# Side-chain choices in a minibinder for a bacterial helix-turn-helix regulator

The site on this bacterial helix-turn-helix transcriptional regulator is a largely helical surface where aliphatic and aromatic side chains lie among charged ones. A binder must shield the hydrophobic groups from water without burying a charge that has no partner. The candidate is a 71-residue minibinder with two helices joined by a loop.

Target sequence: MGRARPRRRRAGGTLLAAAPAFAALGEPVRLHLVGRLCREGPLPVLRLAEDLPISRQAVSKHLDALAEAGLVVGERRGRERIWRLRPERLDEVRRHLDAIAAQWDQALARLRGLVEED

Starting design: MKKELEKLLKEGKAKKKKLMSLIKVVGEFLKDPENKDIKEELAAKIRDFRKSGAEFVDKLHKFLKKYAESQ

Structure prediction before any mutation:
Amino acid sequence: MGRARPRRRRAGGTLLAAAPAFAALGEPVRLHLVGRLCREGPLPVLRLAEDLPISRQAVSKHLDALAEAGLVVGERRGRERIWRLRPERLDEVRRHLDAIAAQWDQALARLRGLVEED
Amino acid sequence: MKKELEKLLKEGKAKKKKLMSLIKVVGEFLKDPENKDIKEELAAKIRDFRKSGAEFVDKLHKFLKKYAESQ
């Protein structure tokens, strides 16, 4: 007899839950890595880790999370991975935030209308 | 009831101001992505908005749905 699994939260109730790229950027280390790749182009983990106070393994975990969110791509080059930014994804994050703001405006306008009907 | 609507509107306006600030800081990051202060500020605003902003949006949608059903 299998237990029914709890339903996950609906994405329609939380726009930010449906925007994994935005969520992944909530870490200063990840913003640093994105900035390096944006400015310097494709880099291996060794280079990305050299100016951070954490291990190469920790940097790799951050890069994996960014890849899972679709912000970067890692490609093997022999014994190392070369990481590159998907630059269109940053524009998409900006556009998603603008869309959320517009939806928020619509909700507030409806709520204001309810208050003013009395 | 009207008092509850006014409270939600006030909360929504405050949360909207935080969202606009977040969008502004995203723009600043895109112009200067290596600035340490901007990176720290943006990461904090992303986390804050994910937690409190998403909760408010859910609250507002539930309230509006209940209000429409009671008409």

All structures here are modelled, and every effect on binding comes from a computed score rather than an experiment. Mutations are always in the binder.

## Gly12Lys + Ile46Leu

Gly12, in helix 1, makes a backbone hydrogen bond to target Trp104, while Ile46, in helix 2, rests on target Phe22, Leu25 and Gly26. Computed binding goes down from the start. The model cannot place this binder reliably, so contacts offer no explanation.

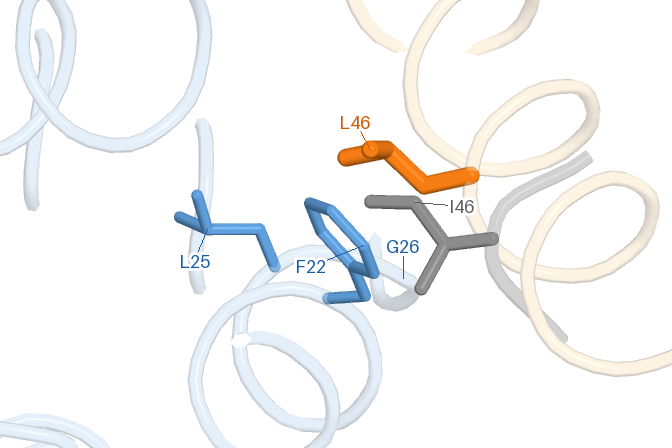
Ile46Leu beside target Phe22, Leu25 and Gly26, with the old side chain gray, the new one orange and target residues blue. The close-ups each come from a single predicted structure, whose polar contacts are dashed; some don't hold up in repeat predictions, and the text doesn't count them.

## Phe56Trp

In helix 2 of the starting design, Phe56 touches only target Trp104. The mutation is predicted to improve binding greatly and is carried forward. Trp56 reaches target Leu15, Leu108 and Leu111 as well as Trp104, and binder Leu5, Leu8 and Leu9 gain contacts with target Leu108 or Leu111. The larger indole probably fills hydrophobic space that the phenyl ring leaves open.

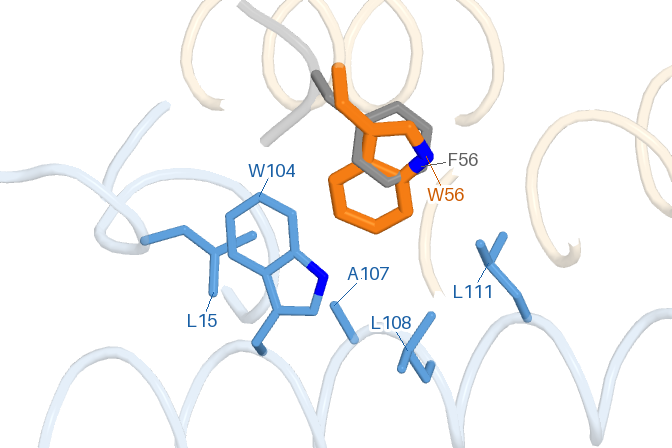
Phe56Trp among target Leu15, Trp104, Leu108 and Leu111.

## Leu30Phe + Phe49Val

Leu30 in helix 1 meets target Leu90, and Phe49 in helix 2 meets target Leu16 and Trp104. By the score, this design is far inferior to the best design so far. Phe30 adds target Arg94, but Val49 only grazes Leu16 and leaves Trp104. Lost aromatic packing is a plausible cause, though neither mutation is tested alone.

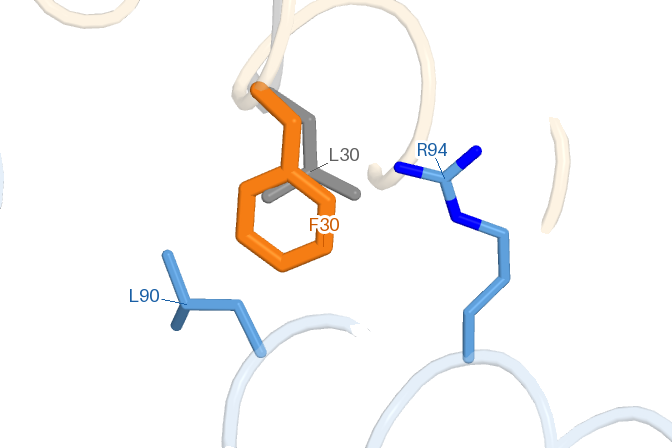
Leu30Phe with target Leu90 and Arg94.

## Ile46Val + Ala54Tyr

Within helix 2, Ile46 covers target Phe22, Leu25 and Gly26, and Ala54 just brushes target Leu16. The pair is predicted to be deleterious. The shorter Val46 no longer reaches Leu25, and Tyr54 stays marginal despite its size, which suggests that packing is lost without compensation.

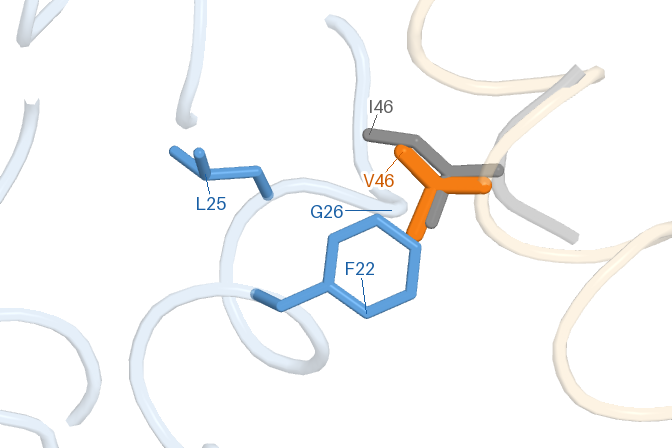
Ile46Val against target Phe22, Leu25 and Gly26.

## Ile23Phe + Ala43Gly

Ile23 in helix 1 contacts target Leu97, and Ala43 in helix 2 nestles against target Gly26, Glu27 and Pro28. Computed binding goes down sharply, and no dependable bound arrangement emerges. The ring may crowd its site, or glycine may loosen the helix and remove a useful methyl group.

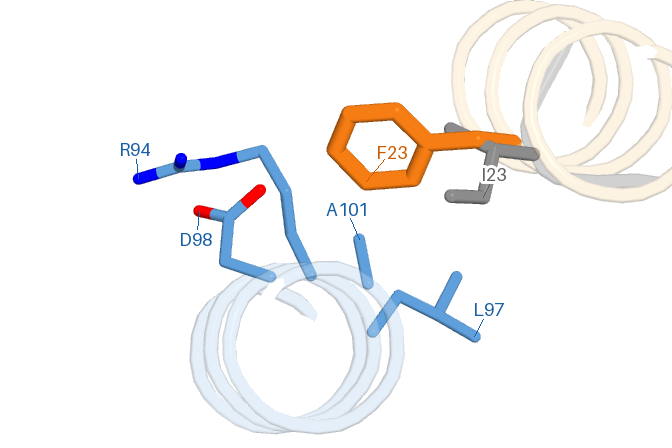
Ile23Phe near target Arg94, Leu97, Asp98 and Ala101.

## Glu6Phe

Glu6, early in helix 1, lies against target Val115. The mutation is predicted to be about neutral and is not kept. Phe6 finds no partner beyond Val115, so the extra hydrophobic surface apparently has little to cover.

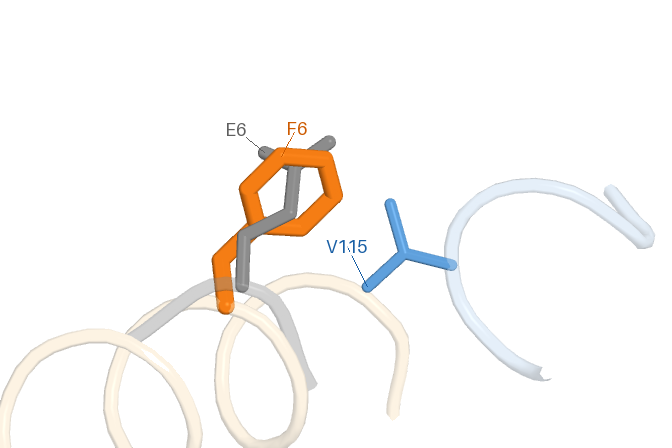
Glu6Phe beside target Val115.

## Phe29Ile + Glu40Arg

Phe29 in helix 1 sits on target Leu31 and Val34, and Glu40 in helix 2 touches target Pro28. This design is expected to be a much weaker binder. Its placement is too uncertain to show whether the lost ring or the reversed charge matters more.

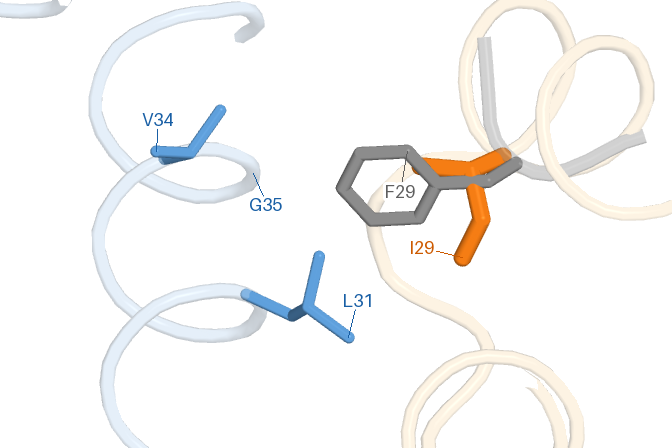
Phe29Ile with target Leu31, Val34 and Gly35.

## Ile23Tyr

The branched Ile23 side chain leans on target Leu97. Tyrosine is predicted to impair binding severely, even though it keeps Leu97 and hydrogen-bonds to target Asp98. Elsewhere, binder Ala43 loses target Gly26. Together with the Phe23 design, this suggests that a bulky ring here shifts how the binder sits, at a cost that a new hydrogen bond does not repay.

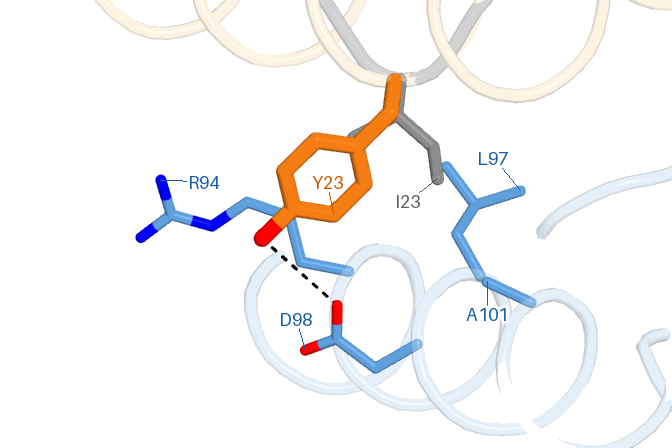
Ile23Tyr near target Arg94, Leu97, Asp98 and Ala101.

## Ala43Ser

Ala43 fits against target Gly26, Glu27 and Pro28. With serine, computed binding goes down. Only the Pro28 contact survives, so this close approach probably suits a methyl group better than a hydroxyl that must shed water.

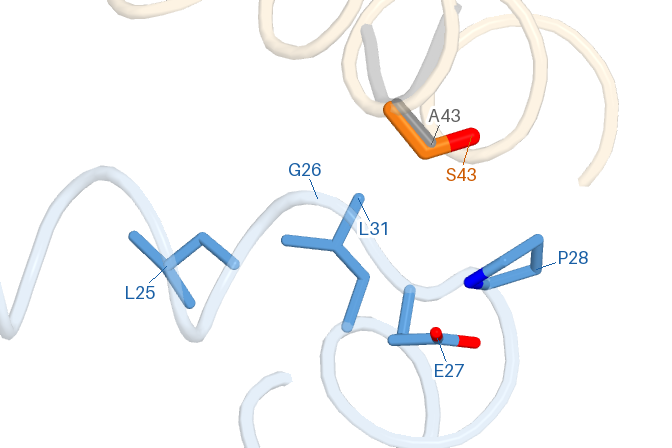
Ala43Ser facing target Gly26, Glu27 and Pro28.

## Leu64Tyr

Leu64, late in helix 2, touches target Arg110. The mutation is predicted to be beneficial and joins Phe56Trp in the best design so far. Tyr64 keeps Arg110 and adds target Pro6 and Leu114. Its longer reach seems to outweigh a lost hydrogen bond between binder Tyr67 and target Glu117.

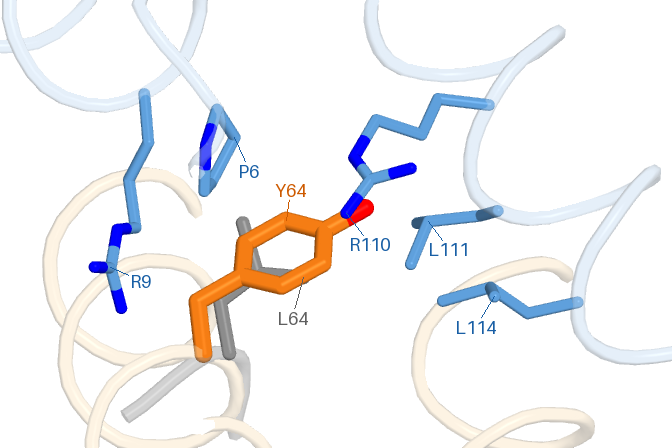
Leu64Tyr among target Pro6, Arg110 and Leu114.

## Phe29Tyr + Ala43Thr

Phe29 covers target Leu31 and Val34, while Ala43 adjoins target Gly26 through Pro28. The design is far inferior by the score. Tyr29 keeps its partners and hydrogen-bonds to the Leu31 backbone, but Thr43 retains only Pro28. The resemblance to Ser43 points toward position 43, without clearing Tyr29.

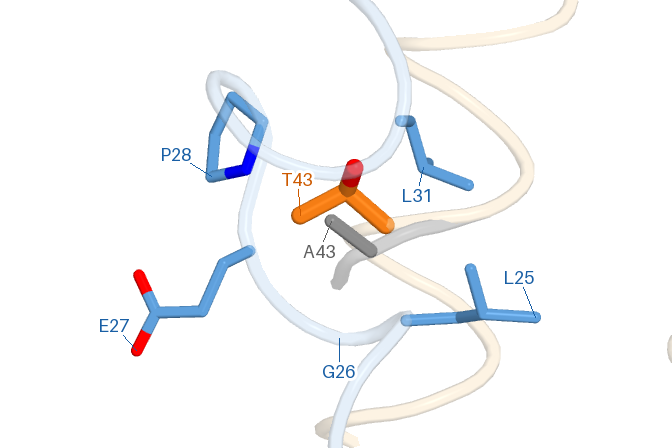
Ala43Thr facing target Gly26, Glu27 and Pro28.

## Pro33Val + Phe49Tyr

Pro33 in the loop touches target Cys38, and Phe49 lies against target Leu16 and Trp104. A weaker binder is expected. Both new residues add contacts, including Tyr49 hydrogen bonds to target Trp104 and the Leu15 backbone. However, binder Gly12 and Val57 lose their interactions with Trp104, so the hydroxyl may disturb the fit around that indole.

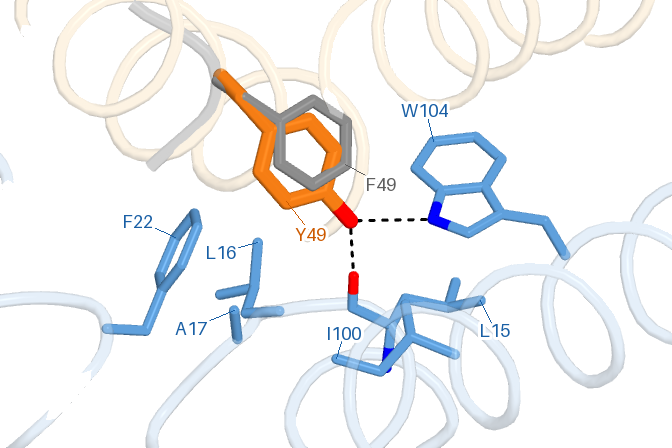
Phe49Tyr with target Leu15, Leu16, Phe22 and Trp104.

## Gly12Leu + Arg50Lys

The Gly12 backbone hydrogen-bonds to target Trp104, and Arg50 in helix 2 lies across target Phe22 and Ala23. The pair is predicted to be strongly deleterious. As with Lys12, the model finds no trustworthy placement. Position 12 may lack room for a large side chain, although both designs carry a second mutation.

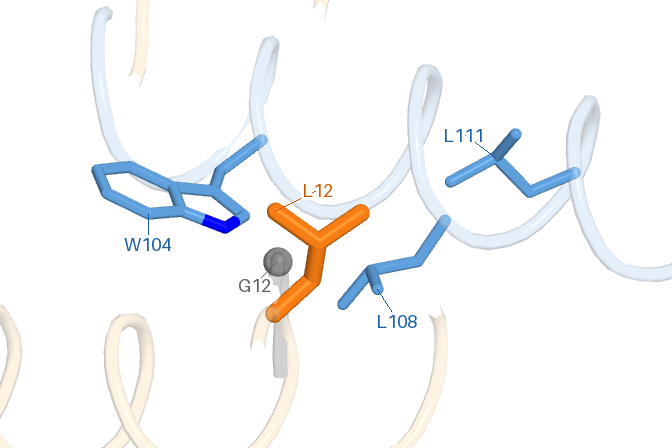
Gly12Leu near target Trp104, Leu108 and Leu111.

## Phe29Met + His61Gln

Phe29 rests on target Leu31 and Val34, and His61 in helix 2 on target Arg9. Computed binding goes down steeply. Met29 only skims its former partners, and Gln61 scarcely reaches target Arg8 and Arg9. Flexible chains probably cover these surfaces less well than flat rings.

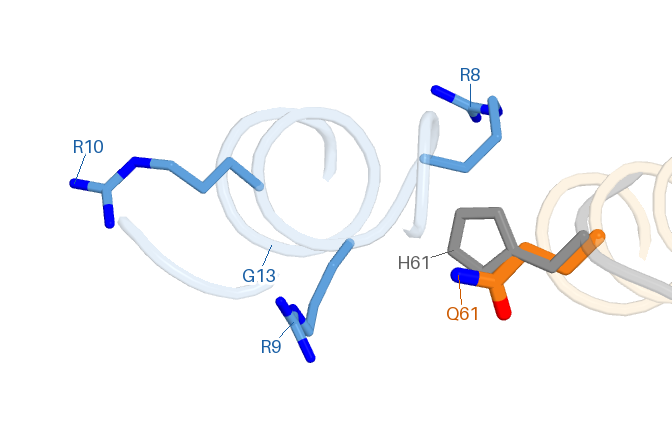
His61Gln beside target Arg8, Arg9 and Arg10.

## Leu60Tyr

Leu60 in helix 2 contacts target Leu111. Computed binding is essentially unchanged, so leucine stays. Tyr60 keeps Leu111, adds target Ala107 and hydrogen-bonds to target Arg110. The contacts do not explain why these additions bring no gain.

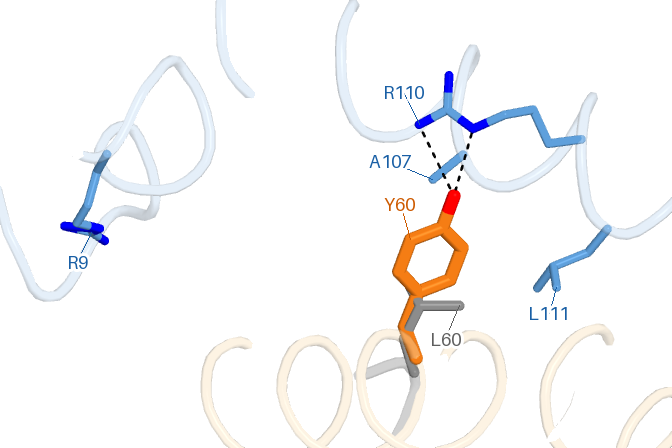
Leu60Tyr with target Ala107, Arg110 and Leu111.

## Glu34Lys + Trp56Phe

Glu34 in the loop forms a salt bridge with target Arg39, and Trp56 now spans target Trp104, Ala107, Leu108 and Leu111. The mutations are predicted to impair binding greatly. Lys34 loses the bridge, and Phe56 retreats to Trp104 alone. The earlier single mutation implicates position 56, and a positive charge beside Arg39 may add to the cost.

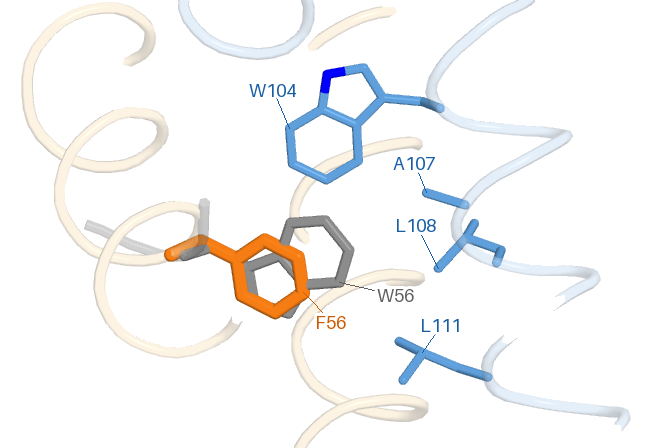
Trp56Phe among target Trp104, Ala107, Leu108 and Leu111.

## Lys15Asn + Lys39Gln

Lys15 in helix 1 lies on target Trp104, while Lys39 in helix 2 touches target Leu31 and hydrogen-bonds to target His32. The design is superior by the score, and both mutations are kept. Asn15 and Gln39 have the same partners as the lysines, so their contacts do not explain the gain. Less positive charge facing an arginine-rich target may help, but neither mutation can be credited separately.

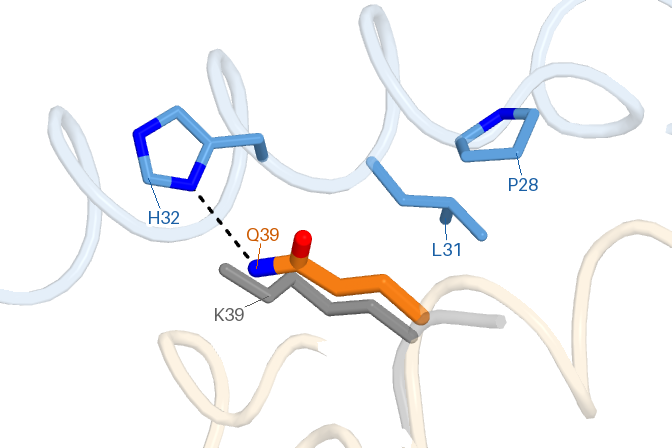
Lys39Gln beside target Pro28, Leu31 and His32.

## Phe56Trp + Leu64Tyr + Lys15Asn + Lys39Gln

The best design overall carries these four mutations. Its interface is modelled with confidence, and it is expected to be a much stronger binder than the start.

Final sequence: MKKELEKLLKEGKANKKKLMSLIKVVGEFLKDPENKDIQEELAAKIRDFRKSGAEWVDKLHKFYKKYAESQ

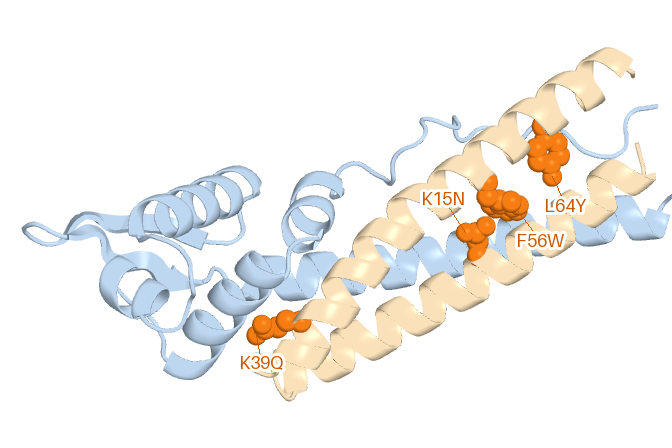
The whole final complex, with the target pale blue, the binder pale orange and side chains that differ from the start as orange spheres.

## What this target wants from a binder

The predictions favor broad hydrophobic coverage of target Trp104, Leu108 and Leu111, most clearly through tryptophan at binder position 56. Tyrosine at 64 extends that coverage to target Leu114. They also favor compact nonpolar side chains elsewhere: alanine at 43 against target Gly26 through Pro28, and isoleucine at 23 against target Leu97.

Paired mutations give less certain support for keeping binder Gly12, Phe29, Ile46 and Phe49, for an acid at 34 near the target's arginines, and for neutral amides at 15 and 39.

The predictions argue against rings at 23, hydroxyls at 43 and probably large side chains at 12. Aromatic replacements at 6 and 60 are tolerated without benefit. An added hydrogen bond is not sufficient reason to keep a mutation, especially when existing packing is lost along with it.